Editing a minibinder against an actinomycete Dps family protein

The surface this binder covers is made of helices and a short loop, with charged side chains surrounding a patch of tryptophan and leucine. It belongs to a DNA-binding ferritin-like protein (Dps family) from Actinomycetes, possibly a single domain, and the binder is a helical protein of 78 residues. All structures and binding changes here are computed, and none has been checked by experiment.

Target sequence: MSALIEKVVGDIGEKKRWQQYRARVRELPPGHRTAVEALERYLLRRGAITEGGVLVDLHEELVGTFEQAASRGTPIGEVVGADPVRFAEVLLGGYAAGEWIAGERQRLVAAFAAAQAQDGAAS

Starting binder: MTAEELAALFAAGQRDDAAMERFERELERYRREKLRTMSVAEAEASVAAEVKREYDEHYPGVAGGMIELILWDLPDND

Co-folded model of the target and the binder:
Amino acid sequence: MSALIEKVVGDIGEKKRWQQYRARVRELPPGHRTAVEALERYLLRRGAITEGGVLVDLHEELVGTFEQAASRGTPIGEVVGADPVRFAEVLLGGYAAGEWIAGERQRLVAAFAAAQAQDGAAS
Amino acid sequence: MTAEELAALFAAGQRDDAAMERFERELERYRREKLRTMSVAEAEASVAAEVKREYDEHYPGVAGGMIELILWDLPDND
């Protein structure tokens, strides 16, 4: 129950950040908004991320990049370069690798908590 | 619709926009049932955990995070 309460509180914050992300995308100039929406579809369907919070982090970086470009007058082609797929994969790589190892780290921590409980019970 | 059926529909939706649209509607219905007994935040956490568990168990890979974002995008039922 305590773990569920903490999960729910964390999810409320992540959901709020996601809703704010949606509003930030809507405020982009039309060309930049179209580019972000196309990248969004690719990243979500690419399917490398298991946690919604990590996806929120990734999308906040995405929209922030295009907000900065819009404020500077940078064309979307200059932002992503000649290969938007490569742009998306580079962005994704920073989050997918971190999520995978974070999961393994959490598994290790949990395993040691259980082992310590077993050791303490045997003592 | 069960969490296992929802996971299957999500998997189909990765390649089929109509299946994804149906997943969104069925996910909204699944959430609505939870809302009868718990808060929105509790219902969404419960739905996400159930569907992601079924998805991860039957469709090996790392793709479950999209389920949470879809759930958070669903229209309010109030």

At the start, the binder's fourth helix lays M66, L69 and W72 against target residues including L44, L55 and W18. The binder's A63 and G65 hydrogen-bond, backbone to backbone, with the target loop spanning G47 to E51, and its D17 pairs with target R41 and R45. Each step edits the baseline, meaning the best design so far, and is compared with it.

Step 1 makes Q14→L and E44→N, and the modelled interaction gets stronger. In the binder's first helix, Q14 only grazes target R45, whereas leucine settles against it, plausibly using the arginine's nonpolar stem. In the third helix, N44 gives up the glutamate's salt bridge to target K15, and binder R31 no longer sits near that like charge. Neither edit can take sole credit, and both enter the baseline.

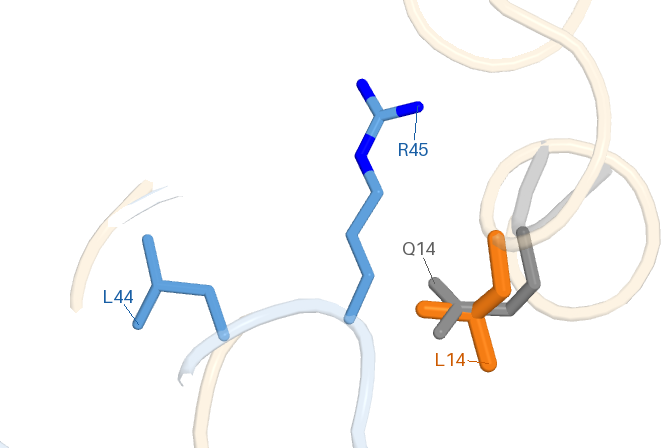
Q14→L beside target L44 and R45, with the old side chain in gray, the new one in orange and target residues in blue. In every panel, a dashed line is a polar contact in that particular model; only those that persist from model to model count as bonds in the text.

Step 2 combines E4→R, A49→E and D56→A, and is strongly disfavored by the calculation. None of these helical positions has a steady target contact, yet the variant cannot be placed reliably on the target. The contacts offer no explanation, and the edits are dropped.

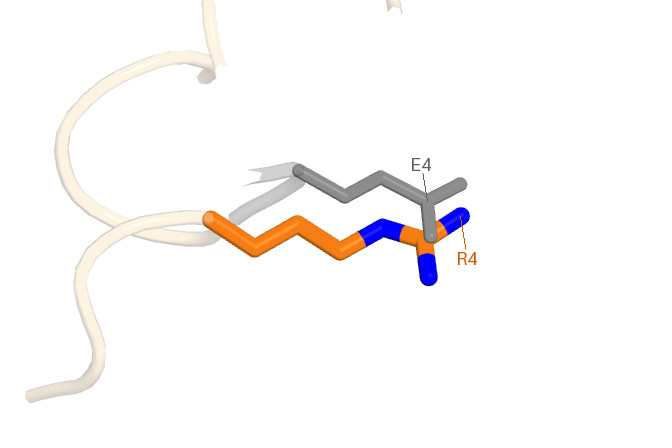
E4→R, with no target residue near enough to draw.

Step 3, with L27→I, R29→A and N77→D, is much less likely to bind, by the model. These second-helix and tail residues also lack steady contacts, and again no trustworthy complex emerges. An effect on the binder's own fold is possible but unproven. The baseline stays.

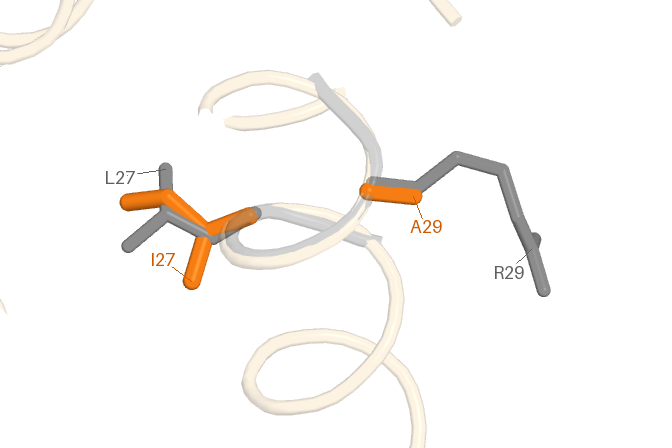
L27→I and R29→A overlaid on the earlier design's pose, with no target residue in range.

Step 4 pairs L27→I with V47→T and leaves predicted binding about the same. Neither position engages the target before or after, though binder E42 gains contact with target V8. The pair is not kept, but it suggests that I27 alone did not cause the previous result.

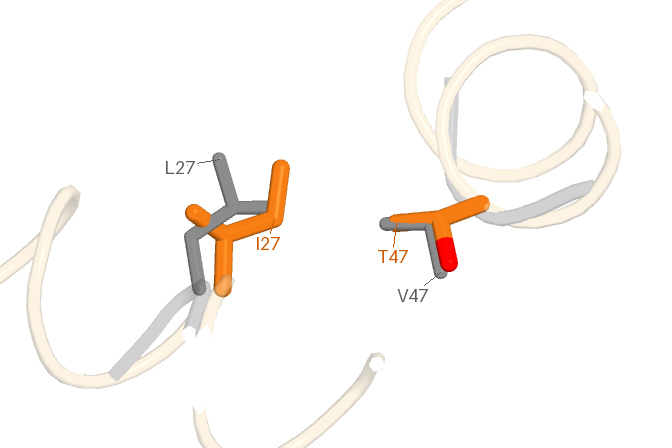
L27→I and V47→T, with no target residue close by.

In step 5, N44→T and L69→Q are predicted to destabilize the complex severely. Binder L69 rests against target W18, G52 and L55. Glutamine keeps W18 and reaches L44 but loses the other two, and a polar amide probably suits this greasy patch poorly. T44 loses a faint touch on target K15, while binder A63 loses its hydrogen bond to target G47. Both edits are discarded.

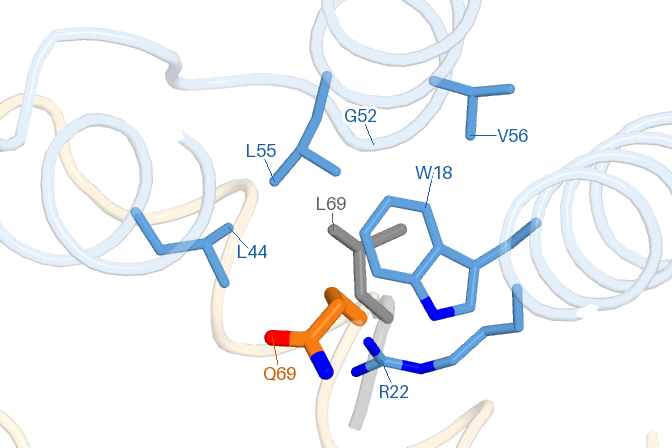
L69→Q among target W18, L44, G52 and L55.

Step 6 introduces A45→E, A63→I and E68→T, and the modelled interaction gets far weaker. No dependable placement remains, so only the old contacts offer clues. Binder A45 lies near target D11, which could repel a glutamate. Binder A63 fits against the target loop, where isoleucine may be too bulky, and binder E68 has a salt bridge to target K7 that threonine cannot make. Nothing is carried forward.

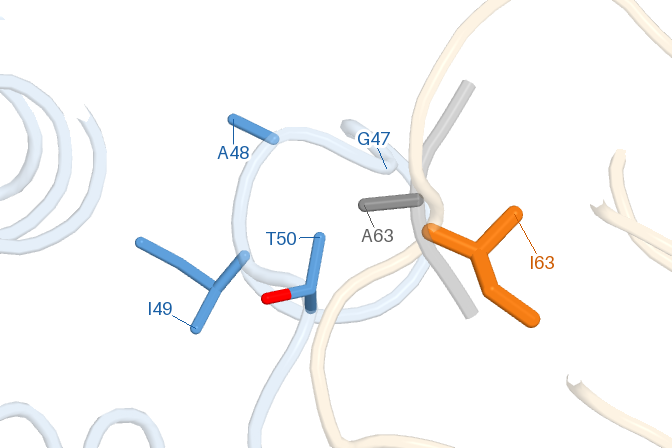
A63→I overlaid on the earlier design's pose, beside target G47, A48, I49 and T50.

Step 7 tries T37→S and E68→Q, which the calculation heavily disfavors. Position 37 makes no steady contact either way. Q68, in the fourth helix, still rests on target G52 but loses the hydrogen bond to its backbone and the salt bridge to K7, and binder A63 loses much of its loop contact. These losses seem to outweigh any relief from removing a negative charge near target D11 and E51. The baseline is unchanged.

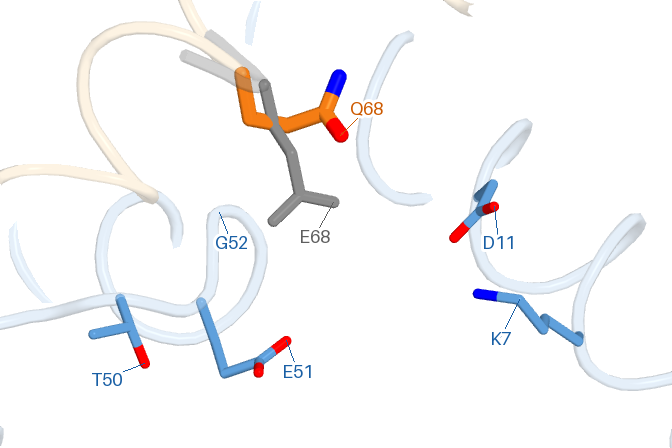
E68→Q near target K7, D11, E51 and G52.

With K52→R and D76→I, step 8 becomes far less likely to bind, by the model. Binder K52 pairs with target E51 and hydrogen-bonds to the T50 backbone, while D76 in the binder's tail pairs with target K15. Arginine keeps the charge but changes the geometry, and isoleucine cannot form a salt bridge. The variant's position is too uncertain to separate these effects, and it is set aside.

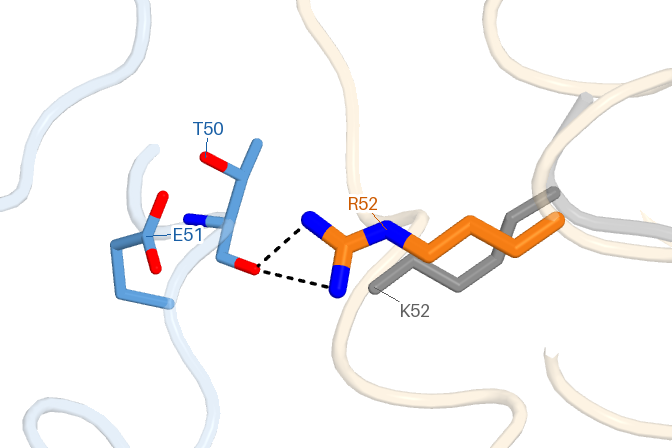
K52→R beside target T50 and E51.

Step 9 makes E24→L and N44→D, and is predicted to destabilize the complex greatly. Binder E24 has no steady contact and N44 merely brushes target K15. An aspartate might be expected to attract that lysine, yet no credible arrangement is found. The contacts leave this unexplained, and neither edit stays.

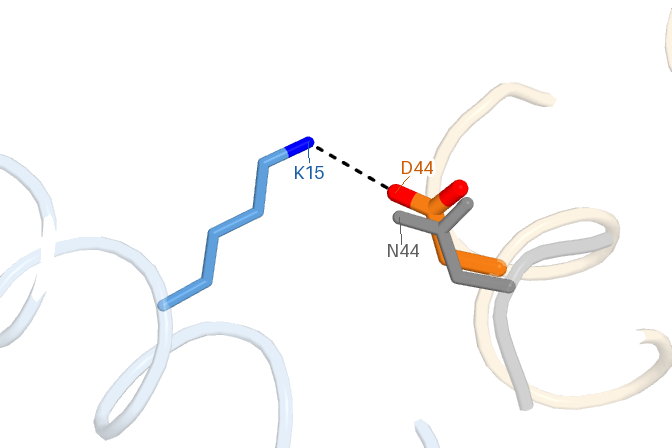
N44→D next to target K15.

Step 10 brings K52→D, G64→R and E68→L, and the modelled interaction weakens sharply. D52 loses the lysine's links to target T50 and E51. R64, in the binder's loop, picks up a salt bridge to E51 but also sits near the positive target K7. L68 loses the glutamate's polar bonds and hardly reaches target G52. The new pairing apparently cannot make up for these losses, so the baseline holds.

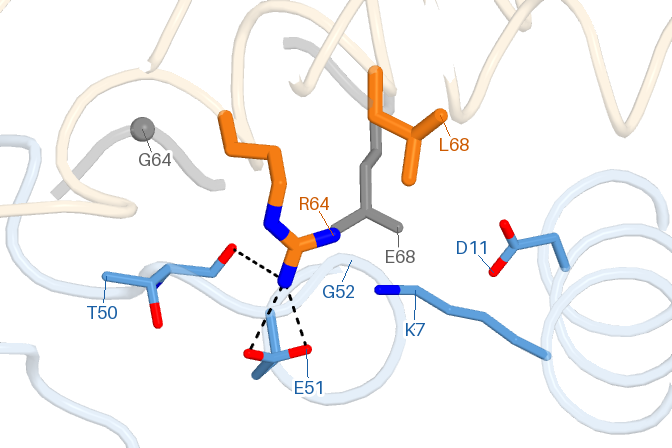
E68→L and G64→R near target K7, D11, T50, E51 and G52.

Step 11, L14→I with M66→F, is strongly disfavored by the calculation. I14 trades leucine's packing against target R45 for a backbone hydrogen bond. F66 extends methionine's contact with target L44 to L43, L55 and H59, while binder A63 loses target A48. The ring may disturb the fit despite touching more, or the β-branched isoleucine may suit its helix poorly. Both are dropped.

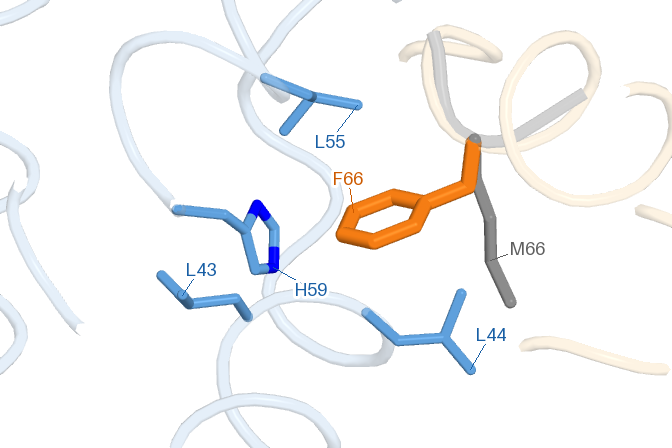
M66→F among target L43, L44, L55 and H59.

Step 12 combines E24→K, L27→I and Y55→L, and is predicted to stabilize the complex. None of these second- and third-helix residues steadily touches the target before or after, so contacts do not explain the gain. I27 was part of a neutral pair earlier, which hints at K24 or L55 without isolating either. All three join the baseline.

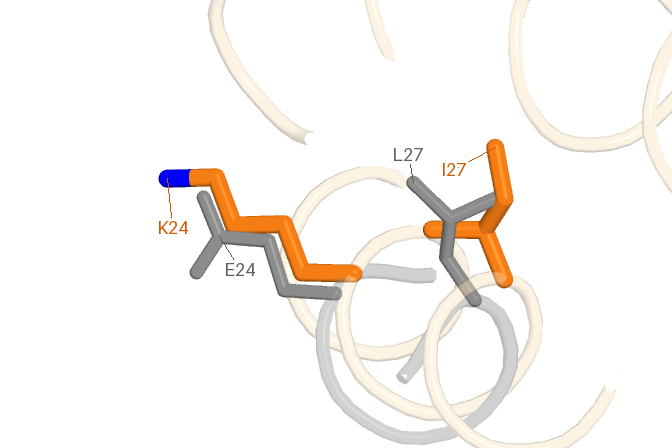
E24→K and L27→I, with no target residue within drawing distance.

In step 13, D17→E, A45→G and A63→L make the binder much less likely to bind, by the model. E17 keeps the salt bridges to target R41 and R45, and G45 loses light contacts with target K7 and V8. L63 keeps its hydrogen bond to target G47 but loses contact with T50. Glycine may loosen the third helix, or leucine may crowd the loop. The edits are not retained.

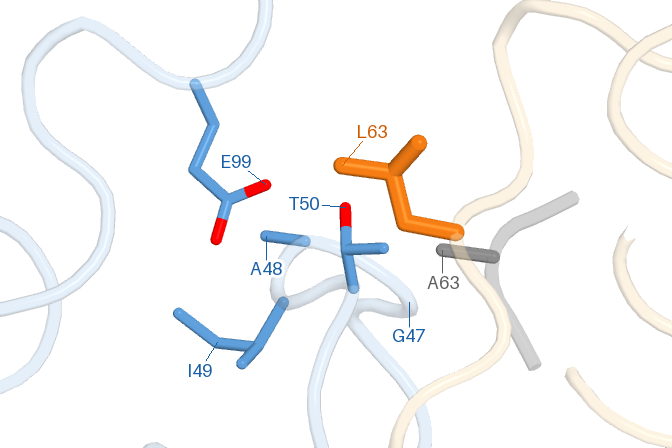
A63→L against target G47, A48, I49 and T50.

Step 14 makes M20→L and V62→I, with little change in the modelled interaction. In the binder's second helix, L20 only skims target R45, where methionine lay against it. Loop residue 62 grazes target G47 in either form. These similar hydrophobic side chains seem tolerated, but are not adopted.

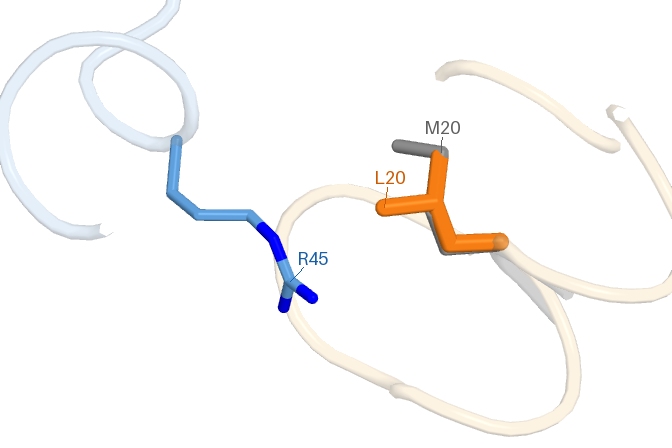
M20→L beside target R45.

Step 15 tests D17→K and E42→D, and the calculation disfavors it by a wide margin. Binder residue 42 stays in light contact with target V8, but K17 loses the salt bridges to target R41 and R45. Presenting a positive charge to those arginines is the likelier cause, and the baseline stands.

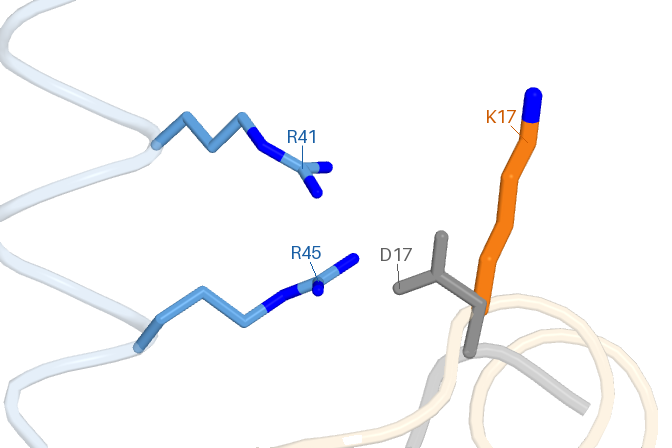
D17→K with target R41 and R45.

Step 16, A11→V with A49→E, is roughly neutral in the calculation. Neither helical position contacts the target steadily in either form, and the pair is not kept. E49 is tolerated here, which points toward the other edits in step 2, although the baseline has since changed.

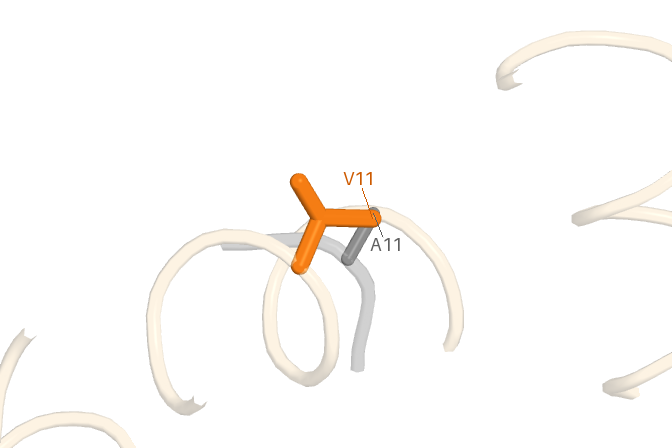
A11→V, with no target residue nearby.

The best design overall comes from step 12 and carries Q14→L, E24→K, L27→I, E44→N and Y55→L. It is predicted to bind far better than the start, with a confidently modelled interface.

Final binder: MTAEELAALFAAGLRDDAAMERFKREIERYRREKLRTMSVAEANASVAAEVKRELDEHYPGVAGGMIELILWDLPDND

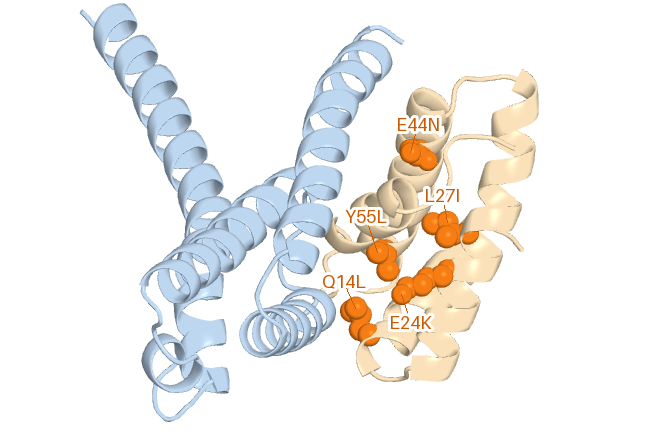
The whole final complex, with the target in pale blue, the binder in pale orange and the changed side chains as orange spheres.

The predictions favor a binder that covers target W18, L44 and L55 with nonpolar side chains, here M66, L69 and W72, and keeps a small A63 against the target loop. Around this core they favor matched charges: an acid at binder 17 for target R41 and R45, lysine at 52 for E51, glutamate at 68 for K7, and aspartate at 76 for K15. Binder L14 and M20 add nonpolar contact with target R45. Binder G65, W72 and D73, the last pairing with target R22, keep contacts in the final model but are never edited.

The changes to avoid, by the model, are a positive charge at 17, loss of the acid at 68, a polar residue at 69, and extra bulk at 63 or 66. Each comes with other edits, so these are inferences, and positions away from the interface can also shift predicted binding in either direction.